The target is a GreA/GreB family transcription elongation factor from Staphylococcus epidermidis. The site is a hydrophobic patch on its strands, bordered by glutamines and proline-rich loops.

Target sequence: TNPLIIEDNPHNNLLQIRKTLTFIQLPAHQQQTYQILPSPQPHPFKPKISNQSPMPKPLIPKPLNHQLRVPLPNRAQMNVKIVQIK

Starting minibinder, 91 residues: GPPPEVNENNILLAIALAQDQTKDEGKVAIQPINLGPDLPKAVAKFVRKKGKLRITVTYRGKTKTVDLDTDDDDDYNEFFATVRDLVAEAQ

Structure prediction before any mutation:
Amino acid sequence: TNPLIIEDNPHNNLLQIRKTLTFIQLPAHQQQTYQILPSPQPHPFKPKISNQSPMPKPLIPKPLNHQLRVPLPNRAQMNVKIVQIK
Amino acid sequence: GPPPEVNENNILLAIALAQDQTKDEGKVAIQPINLGPDLPKAVAKFVRKKGKLRITVTYRGKTKTVDLDTDDDDDYNEFFATVRDLVAEAQ
């Protein structure tokens, strides 16, 4: 006999494996779209990334509008904001 | 006027994604590179060869190939210069 526990879940659309991520780079606001897969095959017109790659790994399971710095090679980093999850 | 500047972070992003797709010798990755606003994208093919990445970049029909050791800072600077040279040659 469980009393109804109503939790608002304002972030139902979290980035997860097999979803398509669109993010922007800040401050330049350049947009990029990738499908996140465990073992992607190369495709020049449908870009894919591994869920184990250092860039998307810290973004899983972040919600829409989340911002963070992700690592790049050569000790660089970029600021990204999640703008679409499909 | 000066040559257009390229977005080095997008070049580095392409390398990062290719590293995961080319963990084993002979593996291939193909990545577009968004060089900047108002510039066509380049396409880079990466092949793992003896621990390094062999990178073939094509931009507006011109092609250059370099080898990159991801642990060697000078190789990154050489690759940036190679991409800038491709862009300048195609203008």

The binder's first helix lies across target Tyr34, Ile49, Met55, Leu72 and Met78. Its first strand meets the target's Pro44 loop, and its second helix the Asn74 loop. All structures and effects described here are predictions from a structural model, plausible but unverified by experiment. Mutations are always in the binder and are made on the working design, the best one so far.

## Variant 1: positions 17, 19 and 20

We change leucine 17 to glutamine, glutamine 19 to serine and aspartate 20 to phenylalanine. Leu17 rests on target Tyr34 and Ile49, Gln19 grazes Pro73, and Asp20 hydrogen-bonds to Ser53. The predicted grip neither tightens nor loosens. Gln17 keeps only target Ile49, while Phe20 lies against Ser50 and Gln52, perhaps offsetting the losses. The starting design stays.

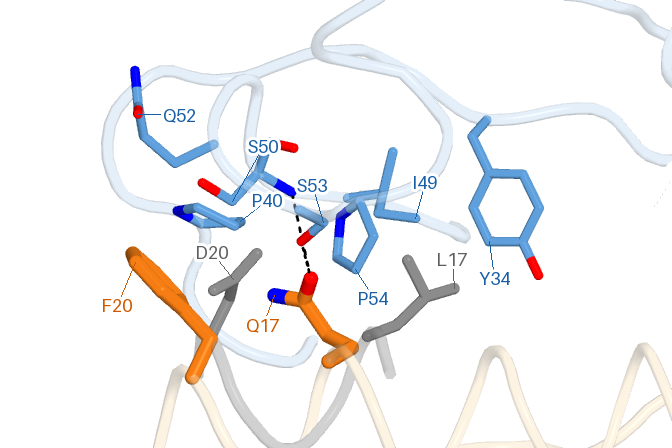
Leucine 17 to glutamine and aspartate 20 to phenylalanine, with old side chains gray, new ones orange, and target residues, including Ile49 and Ser53, blue. Each close-up shows one of several predicted models, with close polar atoms joined by dashes; the text goes by what most predictions agree on, which may be fewer bonds.

## Variant 2: positions 17, 73 and 76

Leucine 17 goes to valine, aspartate 73 to serine and tyrosine 76 to arginine. Asp73 forms a salt bridge with target Arg75, and Tyr76 leans on Pro73 and Asn74. This variant is predicted to leave the binder less able to bind, and is dropped. Val17 keeps leucine's partners and Arg76 hydrogen-bonds to target Asn74, so the likely cost is the lost salt bridge and reduced packing against Pro73.

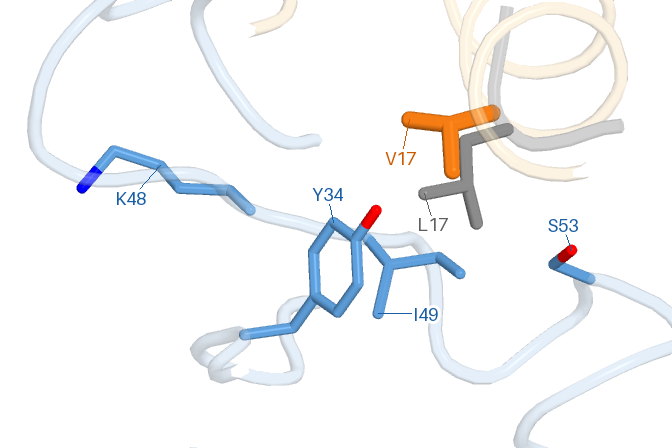
Leucine 17 to valine, beside target Tyr34 and Ile49.

## Variant 3: position 20

Aspartate 20, the partner of target Ser53, goes to arginine. If we introduce this, we expect steady binding. Arg20 hydrogen-bonds to target Gln52 instead, apparently an even trade, and is not kept.

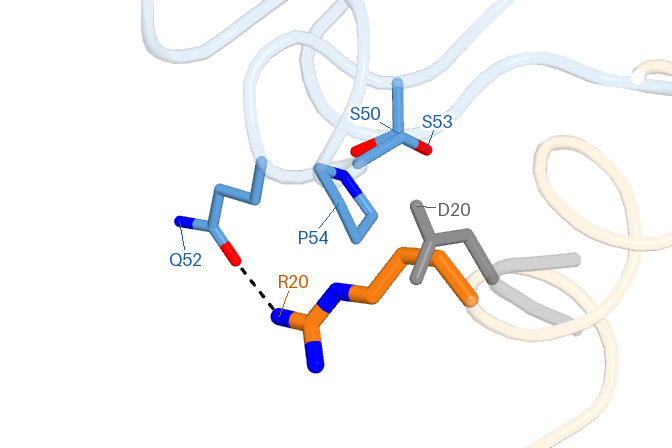
Aspartate 20 to arginine, near target Gln52 and Ser53.

## Variant 4: positions 13 and 73

Next come leucine 13 to methionine and aspartate 73 to histidine. Leu13 touches target Gln32, Met55, Leu72 and Met78, while Asp73 pairs with Arg75. The variant is modelled as a stronger binder than the working design, and replaces it. Met13 settles against target Tyr34 and Met55, and His73 hydrogen-bonds to Asn74 while touching Arg75. Either the flexible methionine or the new hydrogen bond could be responsible.

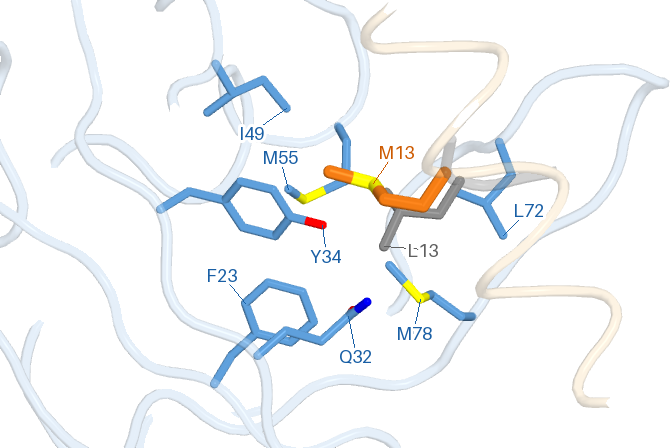
Leucine 13 to methionine, among target Tyr34, Met55 and Met78.

## Variant 5: positions 17, 21 and 31

We mutate leucine 17 to asparagine, glutamine 21 to glutamate and glutamine 31 to methionine. Leu17 contacts target Tyr34 and Ile49, Gln21 now touches Pro42, and Gln31 has no settled partner. If you make these mutations, predicted binding goes up, and all three carry forward. Asn17 hydrogen-bonds to the backbone of target Ser50, Glu21 meets Pro40, and Met31 takes over Tyr34. The set probably gains a polar anchor while keeping that ring covered.

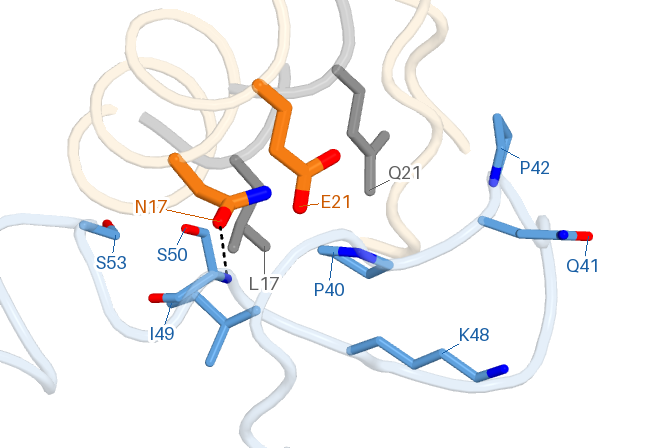
Leucine 17 to asparagine and glutamine 21 to glutamate, with target Pro40, Ile49 and Ser50.

## Variant 6: position 13

Methionine 13, by now touching target Phe23, Tyr34, Met55, Leu72 and Met78, goes to valine. The modelled grip tightens, and we keep the mutation. Val13 touches only target Tyr34, Met55 and Met78, and binder Asn7 gains a hydrogen bond to target Gln25. A compact side chain may let the helix seat better.

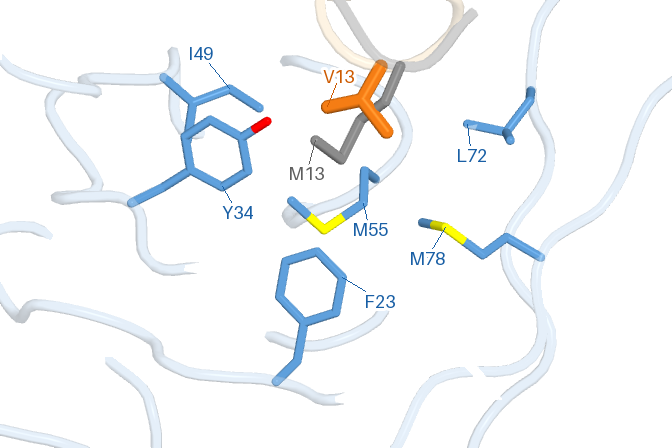
Methionine 13 to valine, among target Phe23, Tyr34, Met55 and Met78.

## Variant 7: positions 13, 16, 21 and 30

This combines valine 13 to isoleucine, alanine 16 to arginine, glutamate 21 to isoleucine and isoleucine 30 to leucine. Val13 sits on the target's hydrophobic patch, Ala16 on Pro54 and Pro73, Glu21 on Pro40, and Ile30 on Pro42 through Pro44. We expect this variant to be less able to bind, so it is set aside. Ile13 loses target Met55, and binder Met31 leaves target Tyr34. Extra bulk at 13 or 16 may shift the helix.

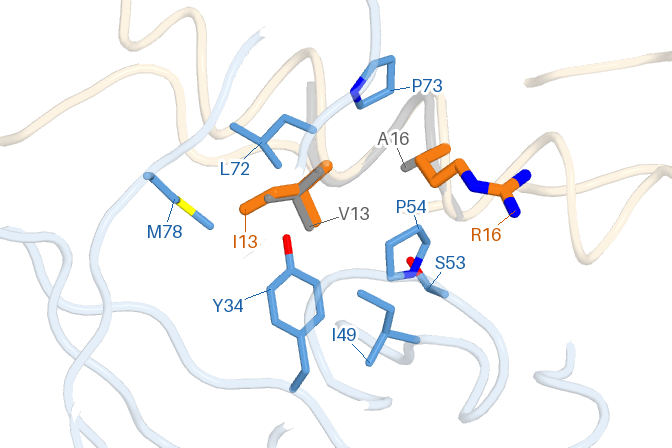
Valine 13 to isoleucine and alanine 16 to arginine, with target Tyr34, Pro54 and Pro73.

## Variant 8: positions 20, 31, 32 and 73

We take aspartate 20 to tyrosine, methionine 31 to glutamine, proline 32 to asparagine and histidine 73 to asparagine. Their respective target partners are Ser50 and Gln52, Tyr34, the loop from Pro44 to Pro47, and Asn74. If we introduce all four, we see far looser predicted binding, and discard them. No reliable bound arrangement emerges, though stripping nonpolar packing from the binder's strand is a plausible cause.

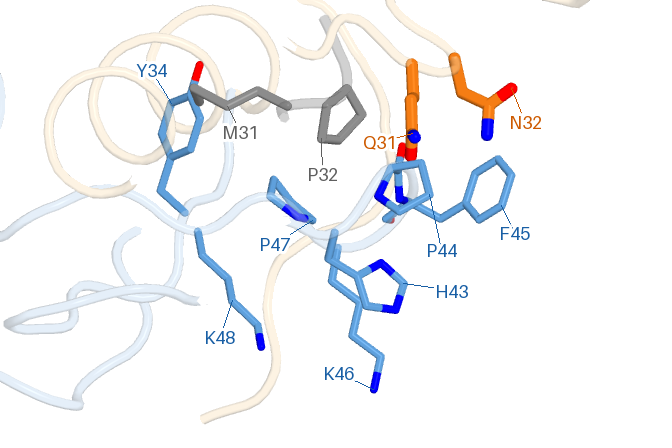
Proline 32 to asparagine and methionine 31 to glutamine, laid onto the earlier pose beside target Tyr34 and Phe45.

## Variant 9: positions 20, 28 and 37

Aspartate 20 goes to alanine, valine 28 to proline and proline 37 to alanine. Asp20 hydrogen-bonds to target Ser50, while the other two only brush Pro42 and Gln30. In computed binding, the variant is no different from the working design, which stays. Ala20 gives up the hydrogen bond, suggesting that it is worth little.

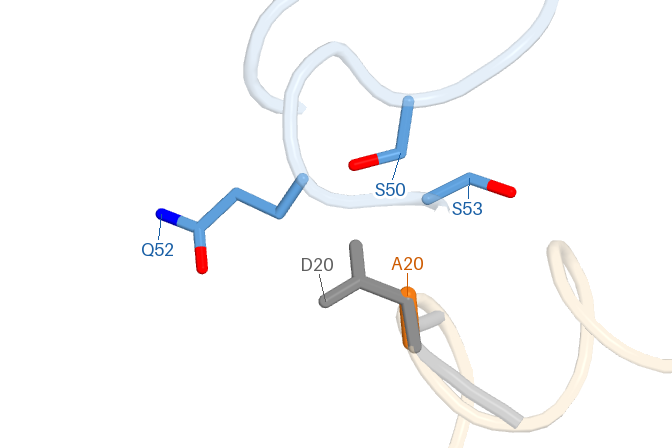
Aspartate 20 to alanine, near target Ser50 and Ser53.

## Variant 10: positions 36 and 60

Both mutations lie in loops: glycine 36 to alanine and arginine 60 to lysine. Gly36 skims target Gln30, and Arg60 makes no lasting contact. If you make the pair, predicted binding stays put. Neither gains a partner, probably being too peripheral, and neither is kept.

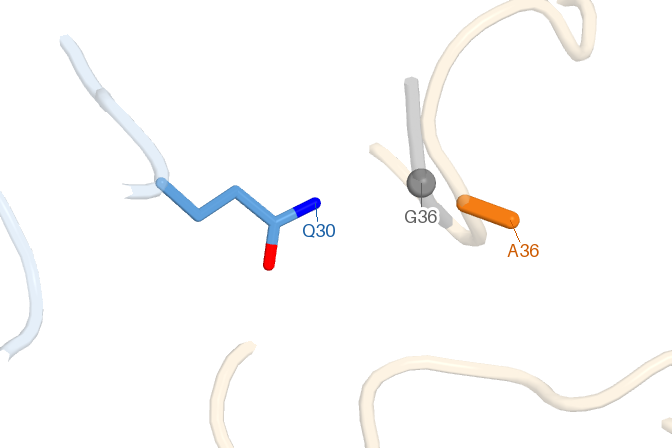
Glycine 36 to alanine, beside target Gln30.

## Variant 11: positions 28 and 76

We change valine 28 to isoleucine and tyrosine 76 to glutamine. Val28 hardly reaches target Pro42, whereas Tyr76 lies against Pro73 and Asn74. The predicted grip loosens sharply, with no dependable placement of the binder, and we drop the pair. Aromatic rings stack well on proline, so losing the tyrosine is the likelier cause, though it is not tested alone.

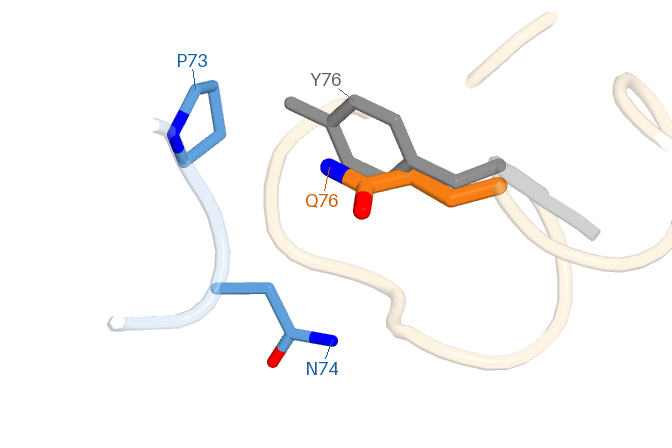
Tyrosine 76 to glutamine, with target Pro73 and Asn74.

## Variant 12: position 16

Alanine 16, tucked against target Pro54 and Pro73, goes to phenylalanine. This is predicted to leave the binder far less able to bind, so alanine stays. The model finds no convincing complex, presumably because two rigid prolines leave no room for a ring.

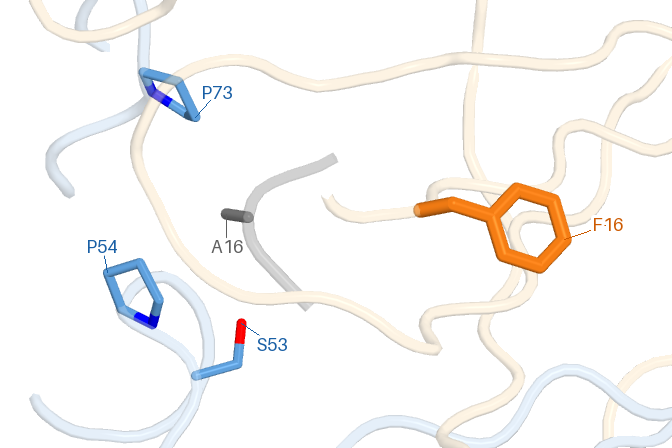
Alanine 16 to phenylalanine, laid onto the earlier pose by target Pro54 and Pro73.

## Variant 13: positions 20, 28 and 91

Aspartate 20 to alanine and valine 28 to proline return, now with glutamine 91 to asparagine. Only Asp20 has firm target contacts, at Ser50 and Gln52. If we introduce these, we expect unchanged binding. Ala20 still touches target Gln52, and the carboxylate again seems dispensable. The working design stands.

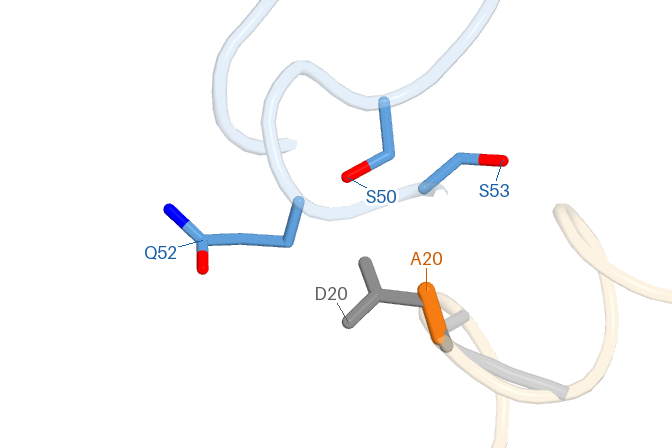
Aspartate 20 to alanine, beside target Ser50 and Gln52.

## Variant 14: positions 9, 12, 16 and 32

We mutate asparagine 9 to histidine, leucine 12 to valine, alanine 16 to valine and proline 32 to tryptophan. The first three together cover target Pro54, Leu72, Pro73 and Met78, and Pro32 fits against the Phe45 loop. The variant is modelled as a far weaker binder than the working design, and is rejected. With no trustworthy structure to inspect, crowding at 16 or 32 is only a guess.

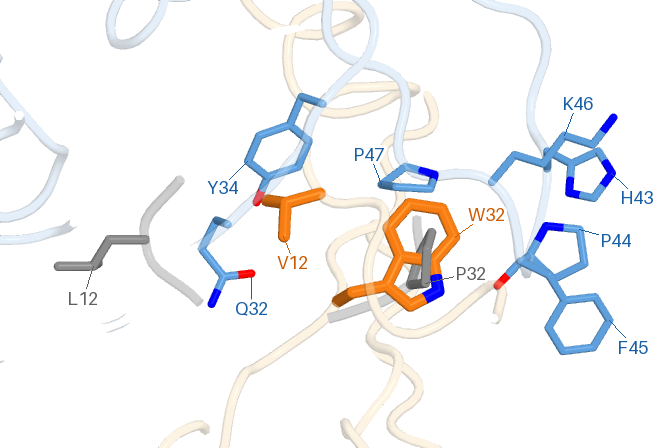
Proline 32 to tryptophan and leucine 12 to valine, laid onto the earlier pose with target Pro44, Phe45 and Pro47.

## Variant 15: positions 7, 9, 15 and 21

Asparagine 7 goes to tyrosine, asparagine 9 to serine, isoleucine 15 to leucine and glutamate 21 to leucine. Asn7 hydrogen-bonds to target Gln25 and Gln30, Asn9 touches Leu72 and Met78, Ile15 grazes Pro73, and Glu21 meets Pro40. If you make these mutations, computed binding goes down steeply, so none is kept. Tyr7 finds no stable partner, and Ser9 trades its packing for a hydrogen bond to target Gln25. The start of the helix probably loses its anchoring.

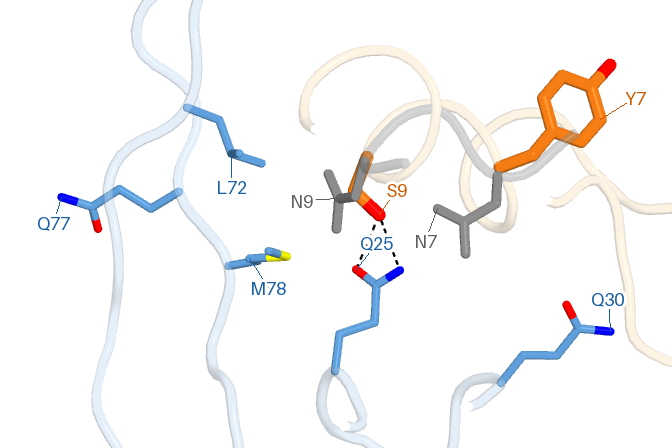
Asparagine 9 to serine and asparagine 7 to tyrosine, with target Gln25, Gln30 and Met78.

## Variant 16: position 31

Methionine 31, resting on target Tyr34, goes back to glutamine. The modelled grip loosens greatly, and methionine stays. Gln31 hydrogen-bonds to the backbone of target Lys48, but both it and binder Val13 are now off Tyr34. Hydrophobic cover for that ring appears to matter more than the hydrogen bonds gained.

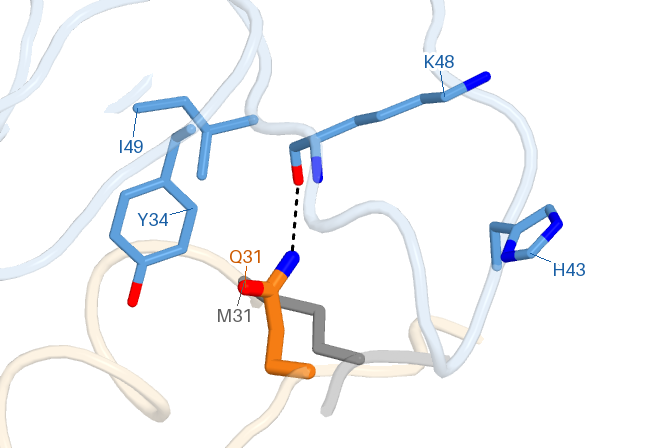
Methionine 31 to glutamine, near target Tyr34 and Lys48.

## Variant 17: positions 9, 20, 27 and 28

We combine asparagine 9 to glutamine, aspartate 20 to alanine, lysine 27 to aspartate and valine 28 to proline. Asn9 touches target Leu72 and Met78, Asp20 bonds to Ser50, and the other two have little or no contact. The variant is expected to leave the binder better able to bind, and becomes the working design. Gln9 keeps its packing and, being longer, hydrogen-bonds to the backbone of target Gln77. That is the likeliest explanation, since the mutations at 20 and 28 looked neutral earlier, but it is not isolated.

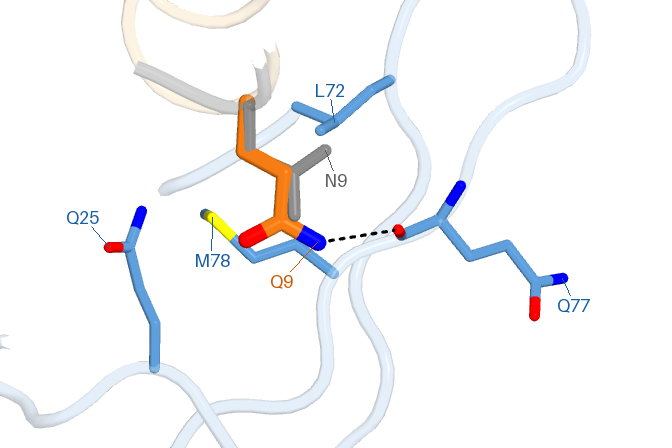
Asparagine 9 to glutamine, with target Leu72, Gln77 and Met78.

## Variant 18: positions 9 and 13

We change glutamine 9 to valine and valine 13 to phenylalanine. Gln9 bonds to target Gln77, and Val13 sits on Tyr34, Met55 and Met78. If we introduce both, we see much looser predicted binding, and keep neither. Phe13 touches more of the patch, but binder positions 7, 9 and 17 lose hydrogen bonds to target Gln25, Gln77 and Ser50. The ring may prop the helix away, and valine's side chain cannot hydrogen-bond.

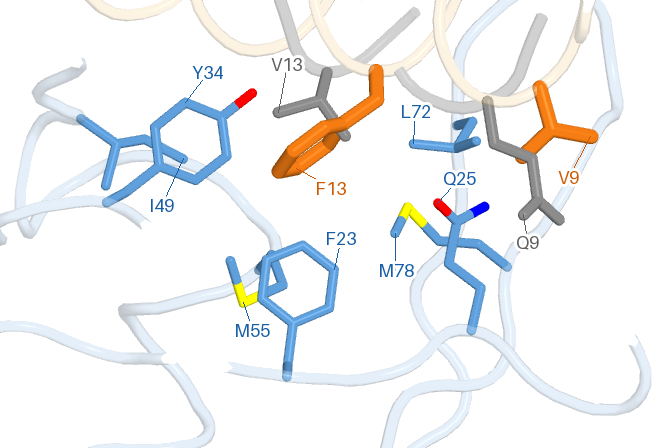
Valine 13 to phenylalanine and glutamine 9 to valine, among target Phe23, Tyr34 and Met78.

## What the target wants

The best design is variant 17, which builds on variants 4, 5 and 6 and is predicted to bind far better than the start.

Final sequence: GPPPEVNEQNILVAIANAQAETKDEGDPAIMPINLGPDLPKAVAKFVRKKGKLRITVTYRGKTKTVDLDTDDHDDYNEFFATVRDLVAEAQ

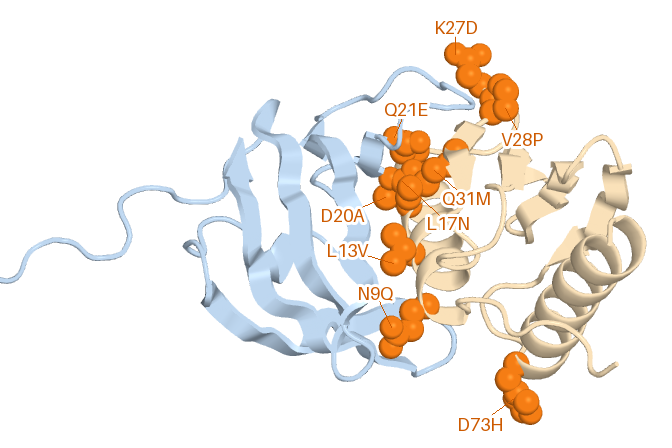
The final complex, with the target pale blue, the binder pale orange and side chains that differ from the start as orange spheres.

The predictions favor compact hydrophobic residues at the centre of the binder's first helix: valine at 13 against target Tyr34, Met55 and Met78, and alanine at 16 against Pro54 and Pro73. Alongside, binder Leu12 covers target Leu72. Around this core they favor amides, with binder Asn7 and Asn10 bonding to the target's glutamine side chains, and binder Gln9 and Asn17 to its backbone.

On the binder's strand, they favor methionine at 31 over target Tyr34, with binder Ile30 and Pro32 against the target's Pro44 loop. On the second helix, the favored design has histidine at 73 beside target Asn74 and tyrosine at 76 on Pro73. Binder position 20 tolerates quite different side chains.

The predictions argue against a bulky ring at 16 and glutamine at 31, each tested alone. Less directly, they argue against enlarging Val13 or replacing Asn7, Pro32 or Tyr76 in the binder. At the centre of this site, a close fit appears to be worth more than extra contacts.